The target is a bacterial DUF2007 domain-containing protein, possibly a single domain of it: MALVKPETFDDKEVTMVYVVGRLSEGKRVEQILSAKAIDYAVDIEPYQSRLLGILPVKHEGIGFYVLSAQVDFCRRVLREAGLVQGLVEEDRD

The starting binder is an antibody Fv: VH: QVQLQESGPGLVKPSQTLSLTCTVSGYSITSGYDWNWIRQHPGKGLEWIGYIDYDGDTNYNPSLKSRVTISRDTSKNQFSLKLSSVTAADTAVYYCARGGLGSDYWGQGTLVTVSS VL: DVVMTQSPLSLPVTLGQPASISCRSSQSSPYYTEYLYLEWFQQRPGQSPRLLIYGVSRRYSGVPDRFSGSGSGTDFTLKISRVEAEDVGVYYCYQEFEDFSTFGQGTKLEIK

Backbone model:
């Protein structure tokens, strides 16, 4: 599974869990999510380096979206696989 | 502003090694993207030769792989192409280009002629 | 080996009329990320190529809105809604894979 068309999520809340700046990392994210039978969608997103936030750097990348109910599980799975560079942190007030 | 410029000899003799360098300004080649070599034979289409990525890893066109080496000099912000054992069939305009999603930076291209 | 096949290879068009260029991949990808690395380039006579469309359907900055891209499965299309004289040139589809990249053969657009 579980690459799905964006329309599959039309009436459901989704959250971006990861963003990649290169193809090889994106395929690795897909492999991990599919192995866990997690439905996901992708779209092109702005991408910035997580190591340097002072200099404005414009990038395009690929964002990975999952059902919001699954986001904490997805973050843990990806982190455990060593995919931390593109993890999307949320819920900081 | 990001700029790429090819440099190297315009004439190479058969059986020798074609050597070109791309000088990049306005962006560090270690900060992101893939750094590509692409060629175009006279009156023909584009052919991807290979790249070196920002981590220094290389990928090559399978049809050329045995003769291609792409390398970089990060202190000069340059990446280079070596194509060994050239023949007249390697006569082409050679381009360097920054590759990646939504990236559009090309050199002007340099003609390399392989001739006795 | 994946081959990108363009059709037509030669496309004469009357000024102001639409044009459509097809690109077909010889192999489907199970990865959505890889599929999205589909691009279209334009090469005007005597110039370096320039990016028109990336991500299958996204126009690059500064590209007129008469250019559009679409795709499904192994089939991708570049459309020009109204051809202008400046659109003369050769159009290439381009696909990046994890360990290689490849261009289509090119489609030469001419004003008839």
């Amino acid at each position: 599974m579980a690459l799905v068309k964006p329309e599959t999520f039309d009436d459901k809340e989704v959250t971006m869990v990861y963003v990649v700046g290169r193809l090889s990392e994106g395929k690795r994210v897909e492999q991990i999510l599919s192995a866990k039978a997690i439905d996901y969608a992708v779209d092109i997103e702005p991408y910035q380096s997580r190591l340097l936030g002072i200099l404005p750097v414009k990038h395009e990348g690929i964002g990975f979206y999952v059902l919001s109910a699954q986001v904490d599980f997805c973050r843990r799975v990806l982190r455990e696989a060593g995919l931390v560079q593109g993890l999307v942190e949320e819920d900081r007030d | 502003q990001v700029q790429l410029q090819e440099s190297g000899p315009g004439l190479v003799k058969p059986s020798q090694t074609l050597s070109l360098t791309c000088t990049v300004s306005g962006y560090s080649i270690t900060s992101g993207y893939d750094w590509n070599w692409i060629r175009q034979h006279p009156g023909k289409g584009l052919e991807w030769i290979g790249y070196i990525d920002y981590d220094g890893d290389t990928n090559y066109n399978p049809s050329l792989k045995s003769r291609v080496t792409i390398s970089r000099d990060t202190s000069k912000n340059q990446f280079s192409l070596k194509l060994s054992s050239v023949t007249a069939a390697d006569t082409a305009v050679y381009y360097c280009a920054r590759g990646g999603l939504g990236s559009d930076y090309w050199g002007q291209g340099t003609l390399v002629t392989v001739s006795s | 080996d994946v081959v990108m096949t363009q059709s037509p290879l030669s496309l004469p068009v009357t000024l102001g009329q639409p044009a459509s260029i097809s690109c077909r991949s010889s192999q489907s990808s199970p990865y959505y990320t890889e599929y999205l690395y589909l691009e279209w380039f334009q090469q005007r006579p005597g110039q370096s190529p320039r990016l028109l469309i990336y991500g299958v359907s996204r126009r690059y900055s500064g590209v007129p809105d008469r250019f559009s891209g679409s795709g499904s499965g192994t089939d991708f299309t570049l459309k020009i809604s109204r051809v202008e004289a400046e659109d003369v040139g050769v159009y290439y589809c381009y696909q990046e894979f994890e360990d290689f990249s490849t261009f289509g053969q090119g489609t030469k657009l001419e004003i008839k």

The site spans a target helix bearing Leu23, Lys27, Glu30 and Gln31, strands bearing Val42, Asp43, Ile44, His59, Glu60 and Ile62, and loop residues including Leu3 and Arg22. CDR-L1 meets both helix and strands, while VH reaches Arg22 and the strands. Binder residues are marked VH or VL, and numbering is sequential along each chain. All structures and outcomes are predictions from modelling rather than measurements.

## Mutant 1: VL Y31L/Y32F

The modelled interface deteriorates sharply. In the baseline, VL Tyr31 lies against target Lys27, Glu30 and Gln31 and hydrogen-bonds to Gln31, while VL Tyr32 contacts target Leu3 and Val42. Both mutations remove a hydroxyl, and leucine also gives up the ring. The mutant cannot be placed reliably, and the two effects remain inseparable.

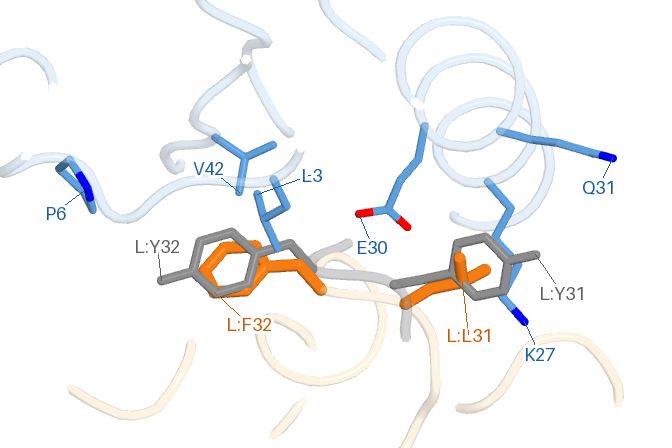
VL Y31L/Y32F, with old side chains gray, new ones orange and target residues, including Leu3, Lys27, Glu30 and Gln31, blue. The close-ups each come from a single predicted structure, whose polar contacts are dashed; the text follows the consensus of the predictions, so the two can differ.

## Mutant 2: VL Y32L/G55E

This pair is computed to be strongly unfavorable. Leucine replaces the ring beside target Leu3 and Val42, and glutamate replaces a glycine that only grazes target Ile44. A charge near that hydrophobic residue may be costly, but there is no dependable model of the complex to check.

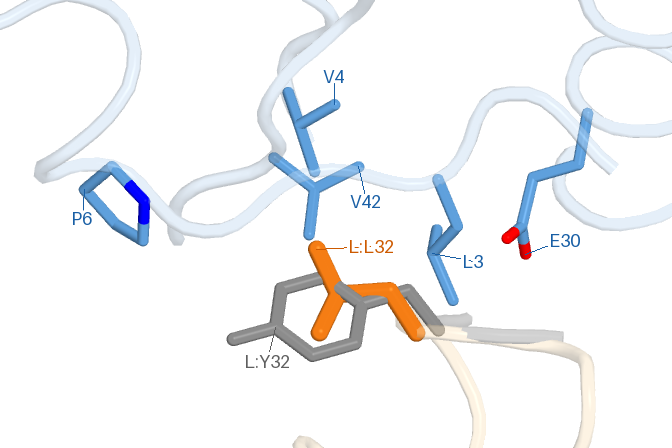
VL Y32L near target Leu3, Val4, Glu30 and Val42.

## Mutant 3: VH Y33T/VL L36S

A large deterioration of the modelled interface follows. VH Tyr33 contacts and hydrogen-bonds to target His59, and VL Leu36 covers target Val42 and Ile62. Smaller polar residues plausibly leave these surfaces uncovered, although the mutant's binding geometry is uncertain.

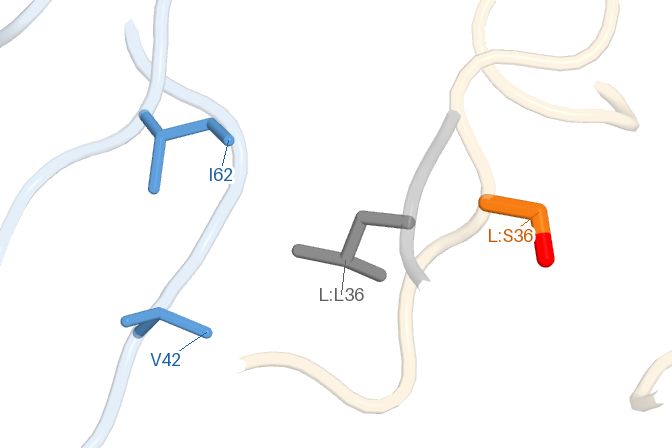
VL L36S beside target Val42 and Ile62.

## Mutant 4: VL Y54R/R58Q

The combination is computed to be highly unfavorable. Both original residues rest on target Ile44; framework VL Tyr54 also hydrogen-bonds to target Glu60, and VL Arg58 forms a salt bridge with target Asp43. Removing the ring and relocating the positive charge may disrupt this arrangement, but no reliable pose shows how.

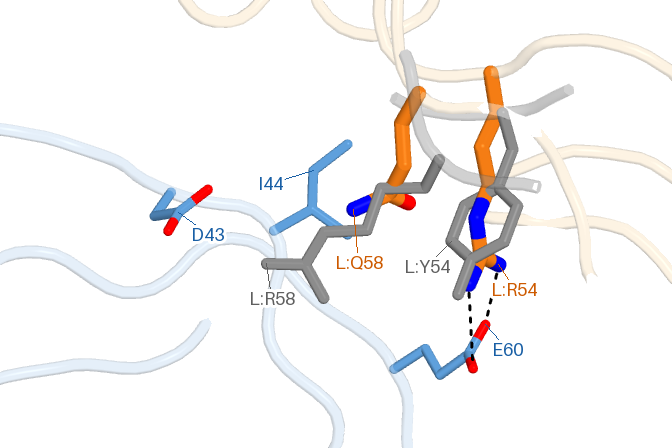
VL Y54R/R58Q with target Asp43, Ile44 and Glu60.

## Mutant 5: VH D104N

The modelled interface improves, and this mutant becomes the baseline. The mutation removes a negative charge from CDR-H3, where neither aspartate nor asparagine touches the target consistently. Elsewhere, VL Glu34 gains packing against target Lys27. The effect may be indirect, since local contacts do not explain it.

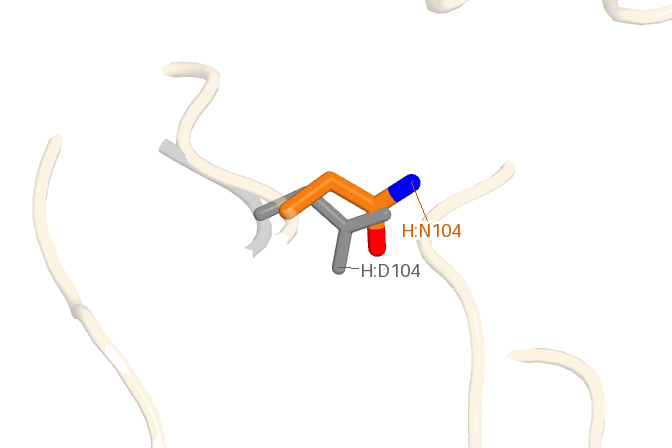
VH D104N, with no target residue close enough to draw.

## Mutant 6: VL L36R

Arginine here is computed to be very unfavorable. VL Leu36 contacts target Val42, Asp43 and Ile62 in the baseline. Arginine keeps Ile62 and forms a salt bridge with Asp43 but loses Val42, while VL Thr33 and VL Glu34 lose packing against target Gly26 and Lys27, respectively. The new ion pair apparently cannot compensate for a poorer fit of CDR-L1.

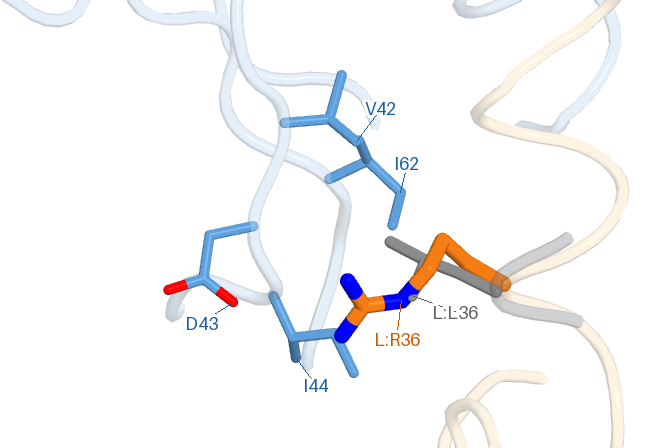
VL L36R among target Val42, Asp43, Ile44 and Ile62.

## Mutant 7: VL T33K

The modelled interface deteriorates severely. VL Thr33 sits against target Leu23, Gly26 and Ile62 and makes both backbone and side-chain hydrogen bonds to target Glu30. Lysine is probably too long and too charged for this largely nonpolar space, though its own contacts cannot be assigned.

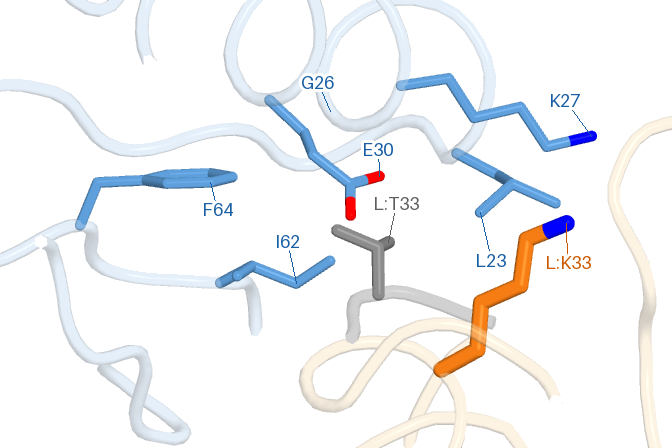
VL T33K with target Leu23, Gly26, Glu30 and Ile62.

## Mutant 8: VH Y33L/VL T33V

Together these mutations are computed to be favorable, and both enter the baseline. VH Leu33 contacts target His59 as the tyrosine does. VL Val33 gives up threonine's side-chain hydrogen bond to target Glu30, keeps the backbone bond, and extends its packing to target Lys27, Glu30, Val42 and Phe64.

Nearby, VL Tyr37 gains a hydrogen bond to the backbone of target Leu23, and VL Leu36 trades target Val42 for Ile44. VL Glu96 and VL Glu98 lose packing against target Leu23 and Lys27, respectively. Exchanging a hydroxyl for a methyl plausibly suits the nonpolar pocket between helix and strands, but neither mutation is tested alone.

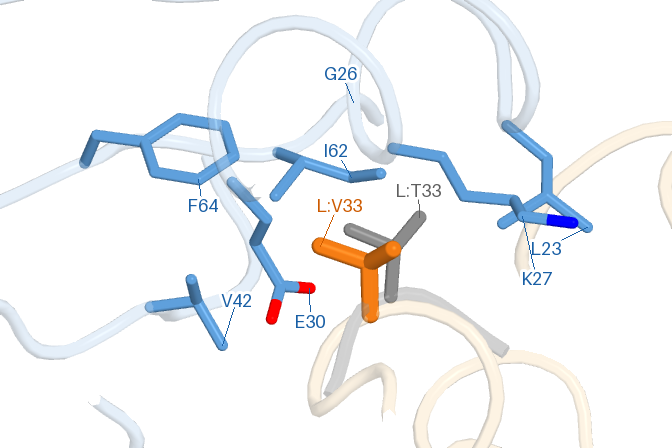
VL T33V among target Leu23, Gly26, Glu30, Val42, Ile62 and Phe64.

## Mutant 9: VH D53E/L101R

With this pair, the modelled interface deteriorates greatly. VH Asp53 forms a salt bridge with target Arg22, and VH Leu101 lies on target Ile44 and Gly61. Lengthening the acid could strain the bridge, and arginine brings charge to a nonpolar contact. Without a trustworthy pose, either explanation remains possible.

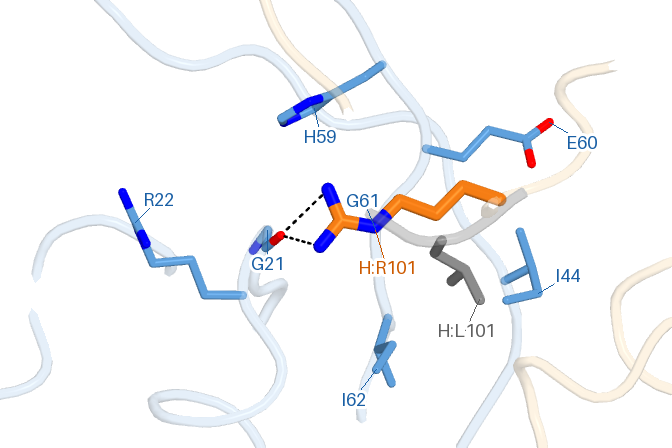
VH L101R near target Arg22, Ile44, Glu60 and Gly61.

## Mutant 10: VH Y27I/VL L36G

This mutant is computed to be strongly unfavorable. VH Tyr27 contacts target Val57, and VL Leu36 now covers target Ile44 and Ile62. The new geometry is unresolved, but glycine removes a hydrophobic side chain and may loosen CDR-L1, consistent with the serine and arginine mutants at that position.

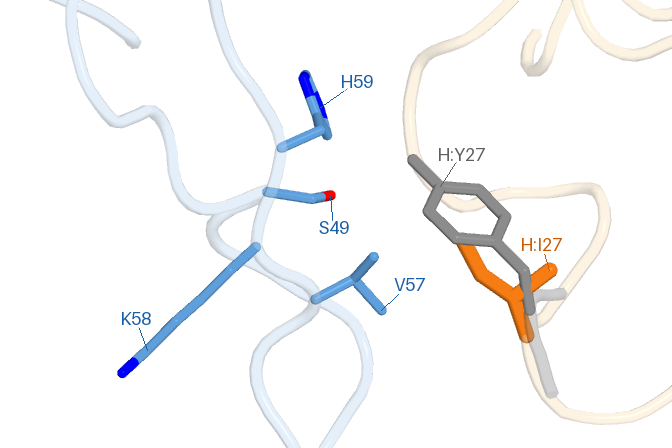
VH Y27I near target Ser49, Val57, Lys58 and His59.

## Mutant 11: VL E98D

The modelled interface is essentially unchanged in quality, so the baseline keeps glutamate. Aspartate preserves the contact with target Ser24 and the salt bridge to target Lys27, which it now also packs against. VL Leu36 regains target Val42, while VL Tyr37 loses its bond to target Leu23. Either acid appears long enough.

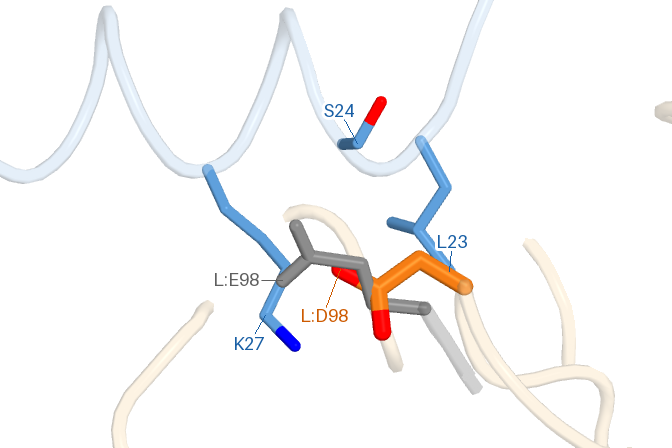
VL E98D beside target Leu23, Ser24 and Lys27.

## Mutant 12: VH L33Y/VL Y31E

The pair is computed to be unfavorable. Restored VH Tyr33 still contacts target His59, but VL Glu31 only brushes target Leu3 and Glu30, losing tyrosine's helix packing and its bond to target Gln31. Other contacts shift: VL Arg58 gains a bond to the target Ile44 backbone, VH Tyr27 leaves target Val57, and VL Tyr37 loses its bond to target Leu23. Lost packing and repulsion from Glu30 are plausible causes, although the reversion may contribute.

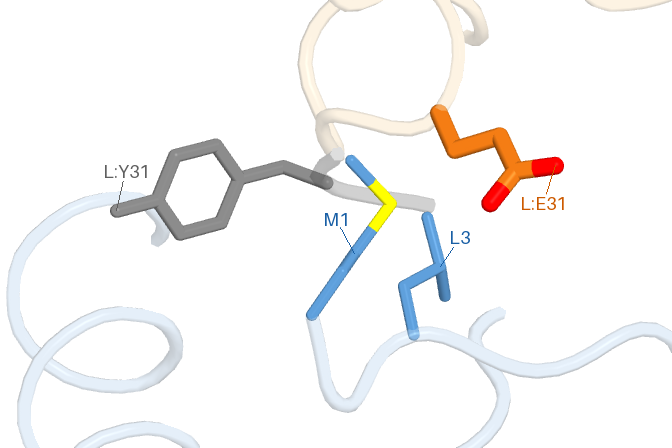
VL Y31E near target Met1 and Leu3, with the old binder superposed on the new pose.

## Mutant 13: VH Y27A/VL Y32M

The modelled interface improves, and both mutations are carried forward. VL Met32 retains tyrosine's contact with target Leu3 and its backbone bond to target Glu30, and adds target Val4 and Val42. VL Leu36 also regains Val42, whereas VH Ala27 gives up the contact with target Val57. Flexible methionine may fit the aliphatic patch better than a ring, but its contribution is not isolated.

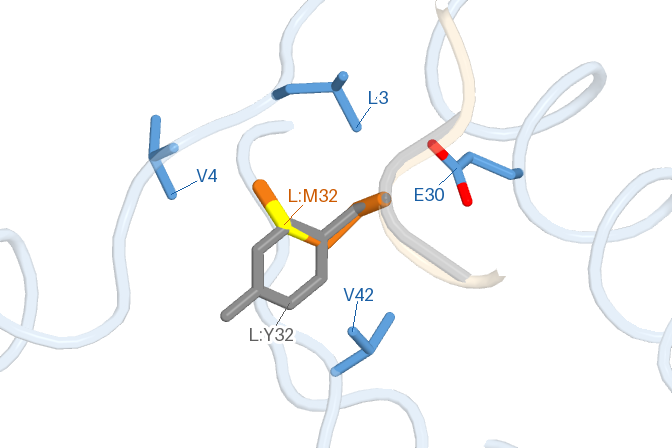
VL Y32M with target Leu3, Val4, Glu30 and Val42.

## Mutant 14: VL Y54L

This mutation is computed to be roughly neutral and is not retained. Leucine keeps the contact with target Ile44 but loses both packing and hydrogen bonding to target Glu60. Those interactions therefore seem dispensable here, suggesting that their loss alone does not explain mutant 4.

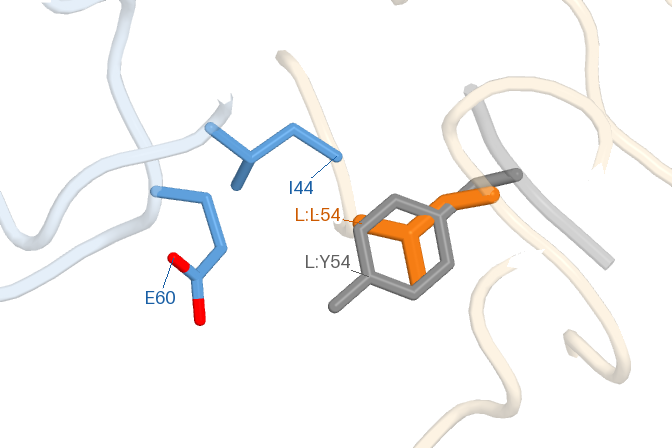
VL Y54L beside target Ile44 and Glu60.

## Mutant 15: VH S31Q/G32Q

The modelled interface holds about level, and the baseline stands. VH Gln31 contacts target Val57 as serine does. VH Gln32 hydrogen-bonds to target Tyr47, whereas glycine only skims target His59. The cost of ordering and desolvating glutamine may offset the new bond.

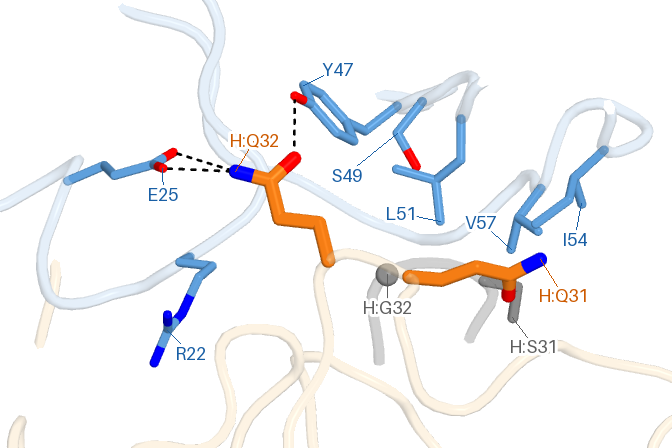
VH S31Q/G32Q near target Arg22, Tyr47 and Val57.

## Final design

The best design is mutant 13, carrying VH Y27A/Y33L/D104N and VL Y32M/T33V: VH: QVQLQESGPGLVKPSQTLSLTCTVSGASITSGLDWNWIRQHPGKGLEWIGYIDYDGDTNYNPSLKSRVTISRDTSKNQFSLKLSSVTAADTAVYYCARGGLGSNYWGQGTLVTVSS VL: DVVMTQSPLSLPVTLGQPASISCRSSQSSPYMVEYLYLEWFQQRPGQSPRLLIYGVSRRYSGVPDRFSGSGSGTDFTLKISRVEAEDVGVYYCYQEFEDFSTFGQGTKLEIK

Its interface is modelled with confidence and is computed to be far more favorable than the starting one.

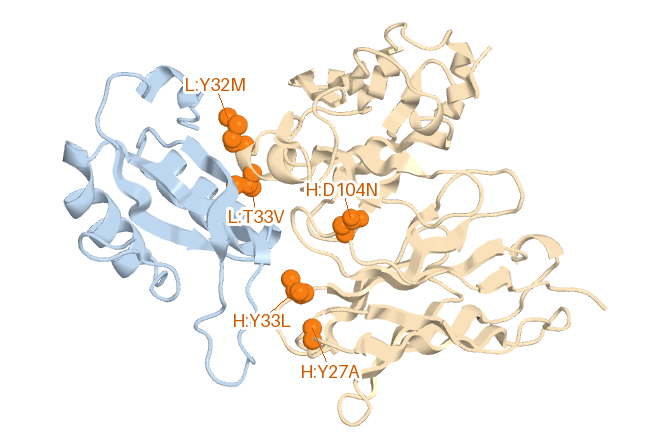
The final complex, with the target pale blue, the binder pale orange and side chains that differ from the start as orange spheres.

The predictions favor a CDR-L1 that fills the nonpolar surface between the target's helix and strands. This means a flexible hydrophobic residue at VL 32 against target Leu3, Val4 and Val42, a compact one at VL 33 against target Leu23, Ile62 and Phe64, and leucine at VL 36 over target Val42, Ile44 and Ile62. Backbone bonds to target Glu30 and tyrosines at VL 31 and 37 complete the fit, though much of this evidence comes from paired mutations and VL 37 is never varied.

Around this core, the favored model keeps VH Leu101 and VL Arg58 on target Ile44, VH Asp34 and Asp53 opposite target Arg22, and acids at VL 34 and 98 opposite target Lys27. Asparagine is preferred to aspartate at VH 104, while leucine at VL 54 and aspartate at VL 98 are tolerated. The predictions disfavor long, positively charged residues at VL 33 or 36, and combinations that shrink VL Leu36, replace VL Tyr31 or put charge at VH 101.